The site on this polyprenyl synthetase from Xanthomonadaceae posed a mixed chemical problem. Its helices present leucines and isoleucines beside several acidic side chains, so a binder had to cover nonpolar surface without leaving charged groups cut off from both water and hydrogen-bonding partners.

Target sequence: MDIEALLGAALREAGYGQDAIGSAMPRILRILEAEDVRIEMGRDLSRKEREYVRLQLELGLSVREVVAGLKSR

Starting nanobody sequence: QWQLVESGGGLVQAGGSLRLSCTASGRISGIDVLGWYRQTAGNEREWVAFILFGDLTLYADSVKGRFTISRDNAKNTVYLQMNSLKPEDTAVYYCARHSRGLGTWTVDDYWGQGTPVTVSS

Folding the sequences together gives this model.
Amino acid sequence: MDIEALLGAALREAGYGQDAIGSAMPRILRILEAEDVRIEMGRDLSRKEREYVRLQLELGLSVREVVAGLKSR
Amino acid sequence: QWQLVESGGGLVQAGGSLRLSCTASGRISGIDVLGWYRQTAGNEREWVAFILFGDLTLYADSVKGRFTISRDNAKNTVYLQMNSLKPEDTAVYYCARHSRGLGTWTVDDYWGQGTPVTVSS
């Protein structure tokens, strides 16, 4: 099972409709990826760094690519 | 080896309360989805509640307003506070950890042994 399927099933059992799940799920998944970046960096990120992470993930970069970008700065 | 150990189950009259605890033997990652499920004989496990990063909580409709999931990271422990218990809440309650590797979407599931809860009328 993947995380999207797990969380989608829970949201349905919590009474959310398909439209609400569909609009919320991409945001939830981006938050998970941002947490992956923070864990891989091993430190708290500044506000500027967090904004960089959000924007790069929205552009479709992988967690690994975003981490590499932060480490090269 | 990862283990989850539940405790706090027992016999209680309808309208009563119980607090379930689930202690993990290993470190809980901030991206883990932690939760509770319950199961009656002859049926599949039913999802009850999740707690996610930033203490975001989700509840099944049947328990909303009566159950509260919480966690204490210092103790590697997840709790389920069950109030206003009904006979239909009678089940074996299982703690679950849904874990994934960094940058992956596949979920590995870890389950406790279960703690029985009986709510008498």
């Amino acid at each position: 099972m993947d995380i999207e399927a797990l969380l989608g099933a829970a949201l349905r059992e919590a009474g959310y409709g398909q439209d609400a799940i569909g609009s919320a799920m991409p945001r939830i998944l981006r938050i998970l990826e941002a947490e992956d970046v923070r864990i891989e960096m091993g430190r708290d990120l500044s506000r500027k760094e967090r904004e960089y992470v959000r924007l790069q993930l929205e552009l479709g970069l992988s967690v690994r690519e975003v981490v590499a970008g932060l480490k090269s700065r | 080896q990862w283990q989850l150990v539940e405790s706090g189950g027992g016999l209680v009259q309808a309208g009563g309360s119980l607090r379930l605890s689930c202690t993990a033997s290993g470190r809980i990652s901030g991206i883990d989805v932690l939760g509770w499920y319950r199961q009656t004989a002859g049926n599949e496990r039913e999802w009850v509640a999740f707690i996610l990063f930033g203490d975001l909580t989700l509840y099944a409709d049947s328990v909303k307003g009566r159950f509260t999931i919480s966690r204490d990271n210092a103790k590697n422990t997840v709790y389920l506070q069950m109030n206003s218990l009904k006979p239909e809440d009678t089940a074996v309650y299982y703690c679950a950890r849904h874990s994934r590797g960094l940058g992956t979407w596949t979920v590995d599931d870890y389950w406790g042994q279960g703690t029985p809860v009986t709510v008498s009328s």

All structures and outcomes were computed, and none was measured at the bench. Residues are numbered sequentially along each chain, without an antibody scheme.

## Step 1: F53A, L102I and W105T

These replacements altered binder Phe53 in CDR2, which touched target Ile31 and Leu32, and two CDR3 residues: Leu102, against target Asp36, Ile39 and Glu40, and Trp105, against target Ile3, Leu29, Leu32 and Glu33. Predicted affinity rose relative to the start, and the variant became the running best.

Ala53 met target Glu35, Ile102 kept target Asp36 and Ile39, and Thr105 kept only target Ile3, including their backbone hydrogen bond. Binder Leu52, Leu56 and Arg100 gained target Leu32, Ile28 and Ile3, respectively. Less bulk may have let the loops settle closer.

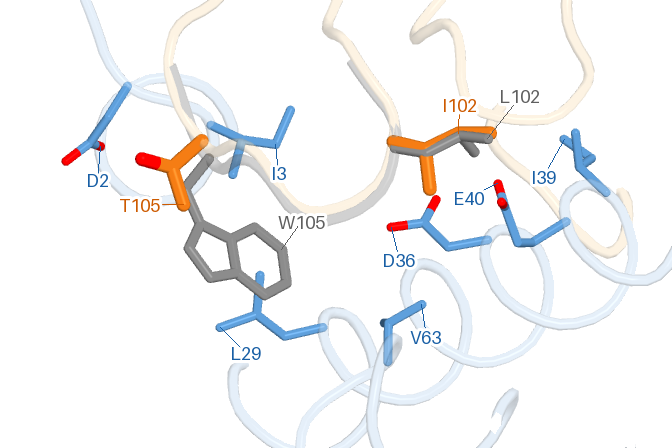
W105T and L102I are shown with old side chains in gray, new ones in orange, and target residues including Ile3, Asp36 and Ile39 in blue. These views use one predicted model apiece and draw its polar contacts as dashes; some don't hold up in repeat predictions, and the text doesn't count them.

## Step 2: F50Y and R100N

Binder Phe50 rested on target Leu6, Leu7 and Ala10, while Arg100 touched target Ile3 and formed a salt bridge with target Asp36. Against the running best, the variant likely lost heavily on binding. It could not be placed reliably on the target, so the missing charge pair and added hydroxyl were only possible causes.

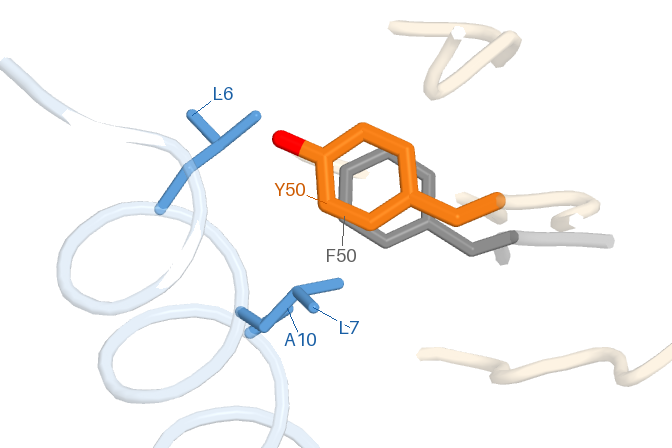
F50Y is shown beside target Leu6, Leu7 and Ala10.

## Step 3: R100K and T105M

Binder Arg100 paired with target Asp36, and both it and Thr105 touched target Ile3. The variant was predicted to bind worse than the running best. Lys100 kept the salt bridge but left Ile3, while Met105 made the same contacts as threonine. Charge alone may not substitute for arginine's broader hydrogen bonding, although methionine could also have been responsible.

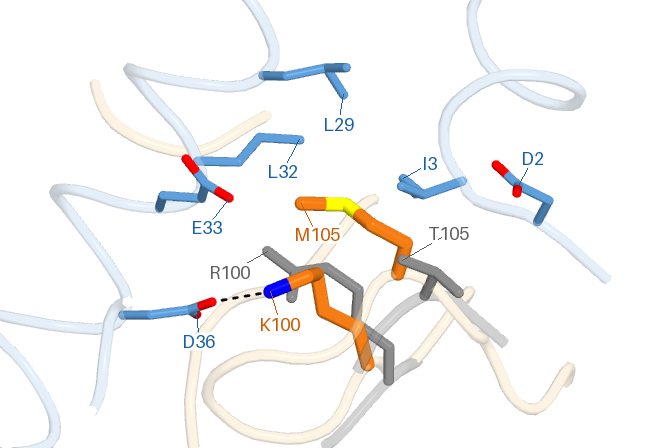
T105M and R100K are shown near target Ile3, Leu32 and Asp36.

## Step 4: F50M and R100S

This pair removed the binder's ring from target Leu6, Leu7 and Ala10 and its positive charge from target Asp36. In the model, the sequence bound far more loosely. No dependable pose emerged to show which loss mattered more.

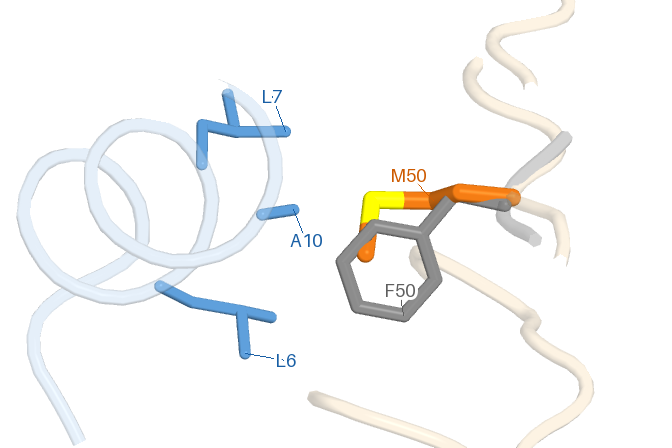
F50M is shown beside target Leu6, Leu7 and Ala10.

## Step 5: H98R and I102L

Binder His98 lay against target Leu6, and Ile102 against target Asp36 and Ile39. The replacements made the predicted interaction much weaker. Arg98 still reached Leu6, but Leu102 shifted to target Glu40 and Val63, and binder Gly103 lost its backbone hydrogen bond to Asp36. A long, charged side chain beside a leucine may have displaced CDR3.

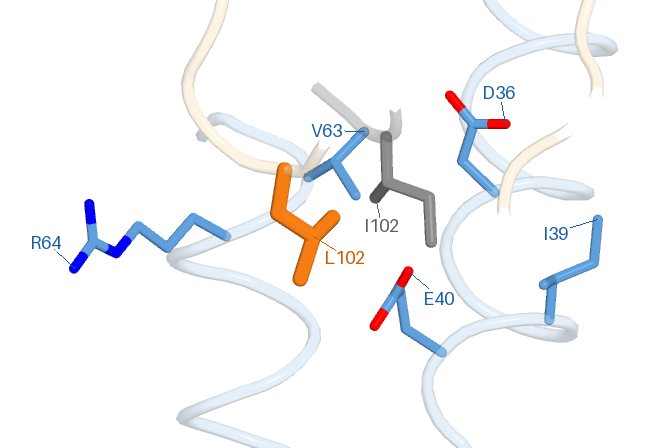
I102L is shown near target Asp36, Ile39, Glu40 and Val63.

## Step 6: G30L and L52M

Binder Gly30 in CDR1 grazed target Glu35 and Ile39, and Leu52 sat on target Leu7 and Leu32. The variant likely tied on binding and was not carried forward. Met52 kept both contacts, and Leu30 met Ile39, a gain perhaps offset by binder Ile31 leaving target Glu35.

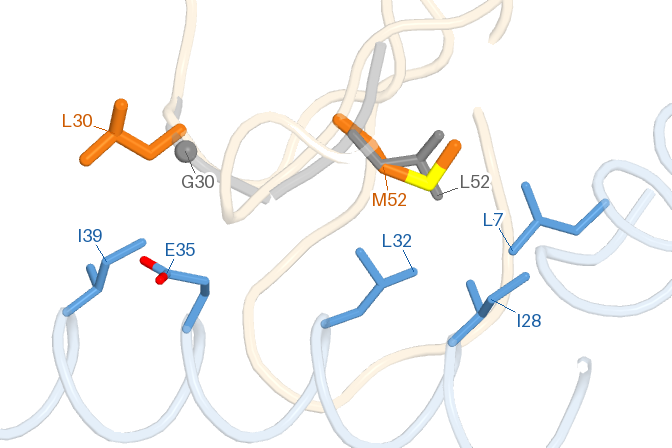
L52M and G30L are shown with target Leu7, Leu32, Glu35 and Ile39.

## Step 7: L58D and Y59G

Binder Leu58 covered target Leu11, whereas Tyr59 only skimmed target Ala14. Computed affinity fell. Asp58 gave up Leu11 and hydrogen-bonded to target Tyr16, while binder Asp32 came near the like-charged target Asp36. The new bond probably did not repay the lost nonpolar contact, and glycine may have loosened the backbone.

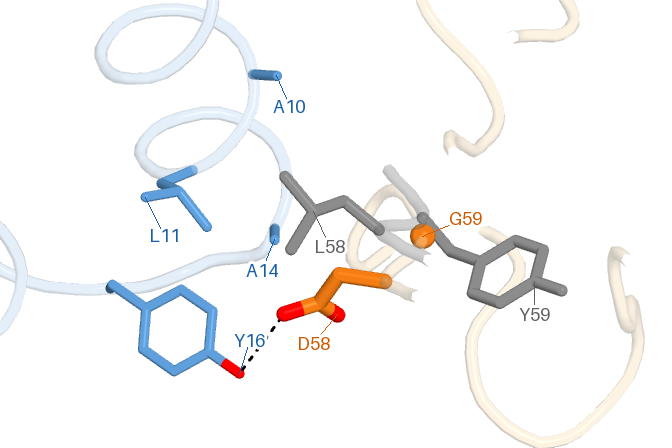
L58D and Y59G are shown near target Leu11, Ala14 and Tyr16.

## Step 8: G30S and T105W

Binder Gly30 scarcely reached target Glu35 and Ile39, and Thr105 engaged only target Ile3. The variant likely won on binding and became the running best. Ser30 hydrogen-bonded to Glu35, and Trp105 again spread over target Leu29, Leu32 and Glu33. Either the polar bond or the wider coverage could have supplied the gain.

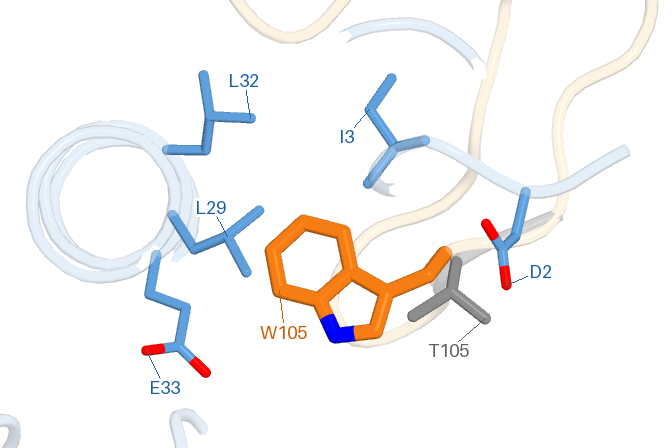
T105W is shown against target Ile3, Leu29, Leu32 and Glu33.

## Step 9: S30D and F50Y

Binder Ser30 hydrogen-bonded to target Glu35, and Phe50 covered target Leu6, Leu7 and Ala10. The variant was expected to bind worse. Asp30 traded Glu35 for a salt bridge with target Arg38, and Tyr50 kept the ring's contacts. A carboxylate near Glu35, or a hydroxyl on nonpolar surface, may have outweighed the new charge pair.

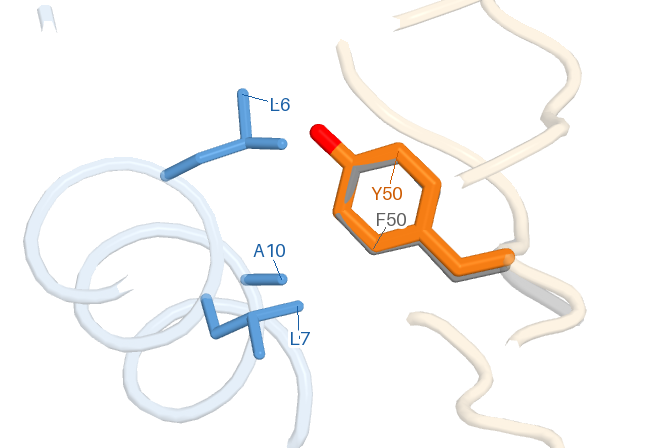
F50Y is shown against target Leu6, Leu7 and Ala10.

## Step 10: S30T and F50I

The same binder positions, facing target Glu35 and the patch around target Leu7, received branched side chains. The modelled sequence bound far more loosely. Thr30 preserved the hydrogen bond, but Ile50 hardly reached target Leu7 and Ala10, making loss of the ring the likelier cause.

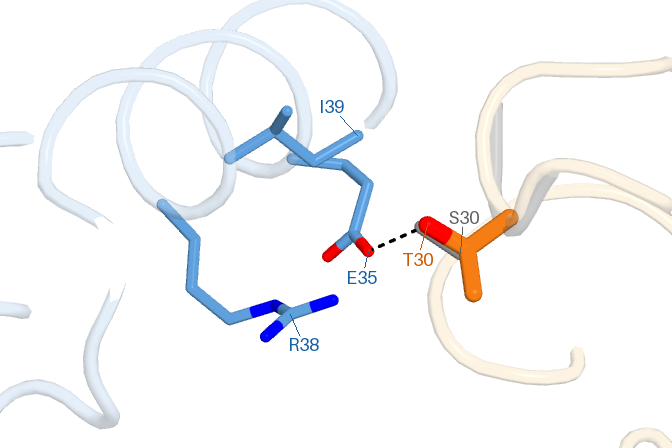
S30T is shown near target Glu35, Arg38 and Ile39.

## Step 11: S30Y and T106I

Binder Ser30 bonded to target Glu35, while Thr106 merely brushed target Met1 and Asp2. The replacements made the computed interaction weaker. Ile106 stayed peripheral, and Tyr30 lost the hydrogen bond, probably because its ring carried the hydroxyl too far out.

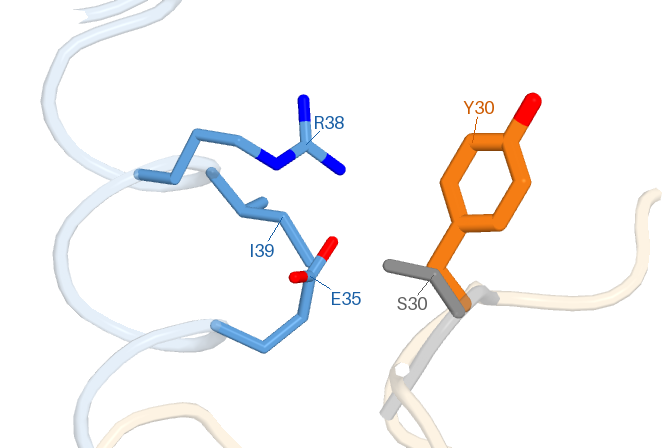
S30Y is shown near target Glu35, Arg38 and Ile39.

## Step 12: I31P and L58R

Binder Ile31 touched target Glu35 and Ile39, and Leu58 touched target Leu11. Predicted affinity declined sharply. Pro31 kept only Ile39, Arg58 still met Leu11, and binder Glu46 approached the like-charged target Glu13. Proline may have distorted CDR1, or the charge may have suited Leu11 poorly.

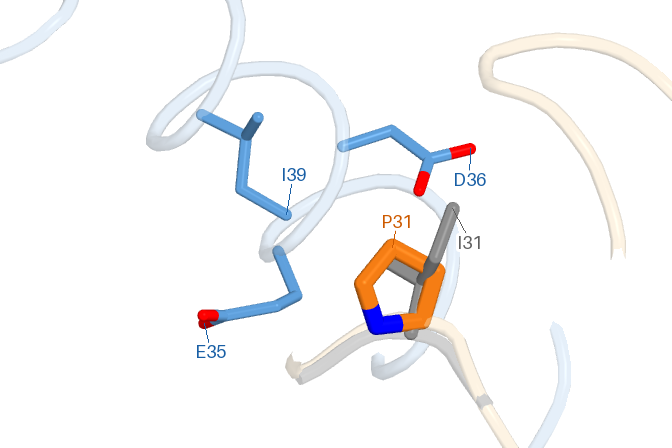
I31P is shown beside target Glu35, Asp36 and Ile39.

## Step 13: S30V, A53Y and I102R

Binder Ser30 and Ala53 both contacted target Glu35, and Ile102 lay along target Asp36, Ile39 and Glu40. Modelled affinity fell steeply. Arg102 formed a salt bridge with Glu40 and Tyr53 reached target Ile31, but the hydrogen bonds from binder position 30 and Gly103 disappeared. Added bulk may have pushed the loops out of position.

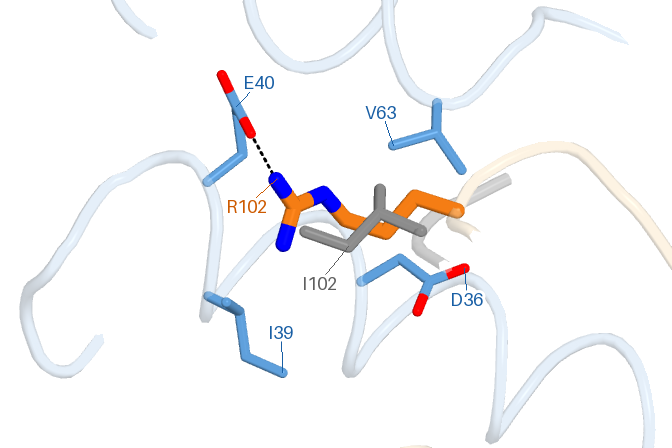
I102R is shown near target Asp36, Ile39 and Glu40.

## Step 14: I31N and V107L

Binder Ile31 rested on target Glu35 and Ile39, and Val107 on target Met1 and Ile3. The variant likely won on binding and became the running best.

Asn31 hydrogen-bonded to target Asp36 while retaining Ile39, and binder Ser30 gained a bond to target Arg38. Leu107 kept valine's backbone bond to Met1 and contacted target Asp2, Ile3 and Leu6. An amide beside the acids and a longer nonpolar side chain could each have helped.

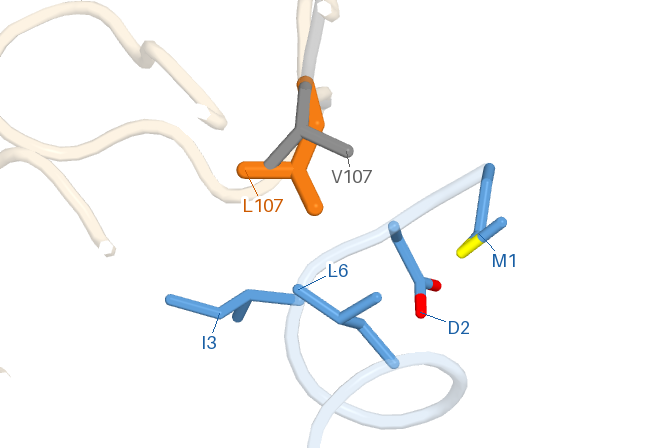
V107L is shown with target Met1, Asp2, Ile3 and Leu6.

## Step 15: W105S and L107V

Binder Trp105 covered target Ile3, Leu29, Leu32 and Glu33, and Leu107 touched target Asp2, Ile3 and Leu6. The variant was predicted to bind about equally well, and the running best stood. Much side-chain contact vanished, but both backbone hydrogen bonds, to target Ile3 and Met1, survived. These bonds may have mattered more than side-chain size.

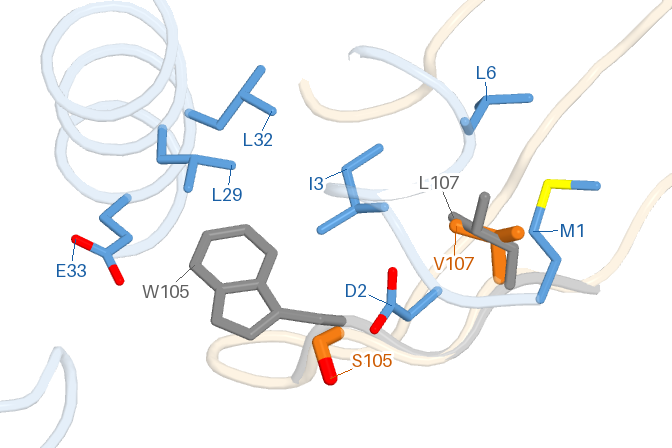
W105S and L107V are shown with target Met1, Ile3, Leu6 and Leu29.

## Step 16: N31Y, V33L and R100W

Binder Asn31 and Arg100 both bonded to target Asp36, Arg100 also bonded to the backbone of target Leu32, and Val33 touched target Ile3. The sequence bound far more loosely in the prediction. Its placement was too uncertain to assign contacts, but crowding and the loss of two Asp36 partners were plausible causes.

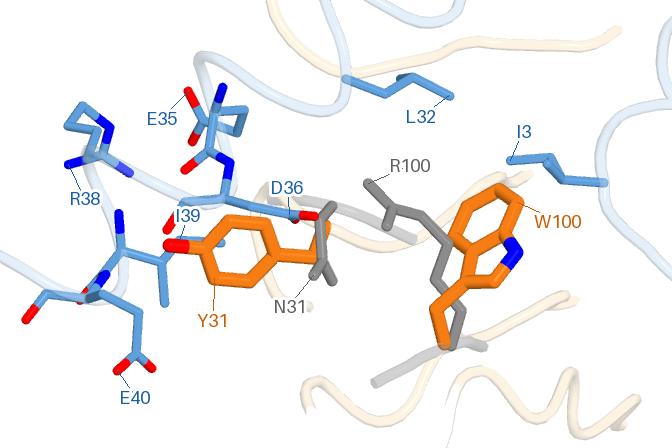
R100W and N31Y are laid onto the earlier design's pose, near target Leu32, Asp36 and Ile39.

## Step 17: N31V, W105S and L107V

This step repeated the step 15 replacements around target Ile3 and also changed binder Asn31, which hydrogen-bonded to target Asp36. Together they made the predicted interaction weaker. Val31 touched target Glu35, Asp36 and Ile39 without hydrogen bonding, and binder Ser30 lost target Arg38. Only N31V separated this variant from step 15, which suggested that the amide mattered.

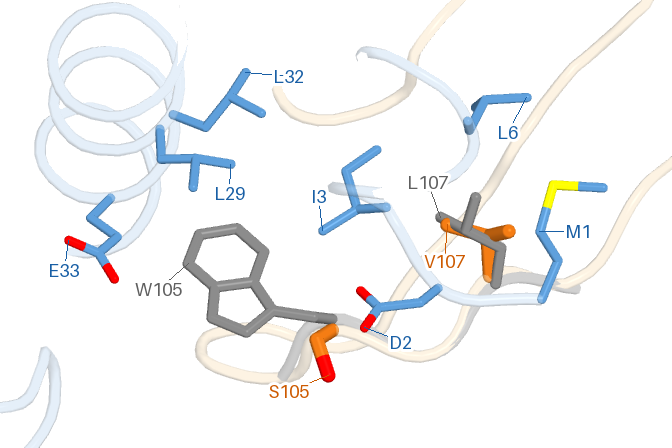
W105S and L107V are shown near target Met1, Ile3, Leu6 and Leu32.

## Step 18: L56Y and R100L

Binder Leu56 touched target Ile28, and Arg100 bonded to target Asp36 and the Leu32 backbone. Computed affinity declined greatly. Tyr56 added target Ile31, but Leu100 met only target Ile3, and binder Gly103 lost its bond to Asp36. Stripping partners from that carboxylate was the probable cause.

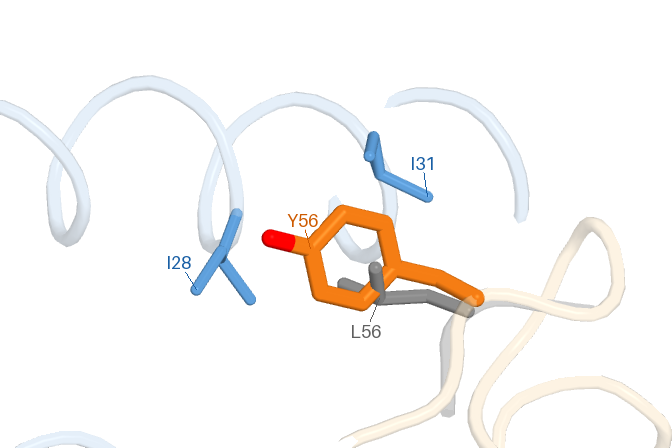
L56Y is shown beside target Ile28 and Ile31.

## The overall best design

The step 14 design was the best overall and was predicted to bind far better than the start. It carried G30S, I31N, F53A, L102I and V107L.

Final sequence: QWQLVESGGGLVQAGGSLRLSCTASGRISSNDVLGWYRQTAGNEREWVAFILAGDLTLYADSVKGRFTISRDNAKNTVYLQMNSLKPEDTAVYYCARHSRGIGTWTLDDYWGQGTPVTVSS

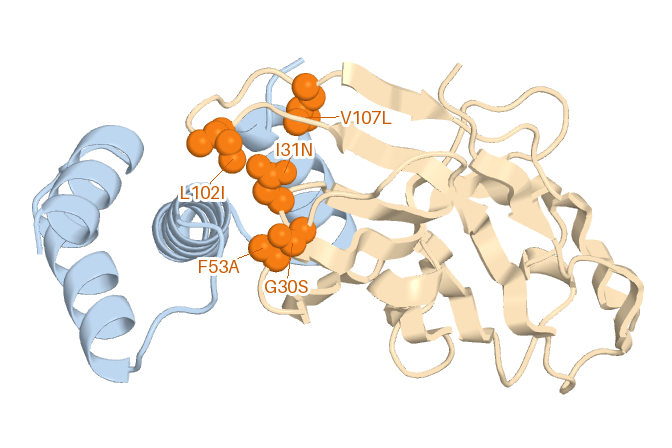
The final complex is shown with the target in pale blue, the binder in pale orange, and side chains that differ from the start as orange spheres.

## What the predictions favored

The predictions favored surrounding target Asp36 with polar partners: binder Arg100, Asn31 and the Gly103 backbone. Every variant lacking Arg100 fared worse, even with lysine, although each carried other replacements. A small hydroxyl side chain, binder Ser30, suited target Glu35 and Arg38.

On the nonpolar surface, the favored binder placed Phe50 on target Leu6, Leu7 and Ala10, with leucines at 52, 56 and 58, a small Ala53, and Ile102 on target Ile39. Framework Trp47, Asp61 and Lys64 also made contact but were never varied. Binder positions 105 and 107 supplied backbone hydrogen bonds and together tolerated smaller side chains.

The predictions disfavored variants that replaced binder Phe50 or put charge at 58, 98 or 102. New salt bridges at the edge of the site did not rescue designs that had lost existing hydrogen bonds.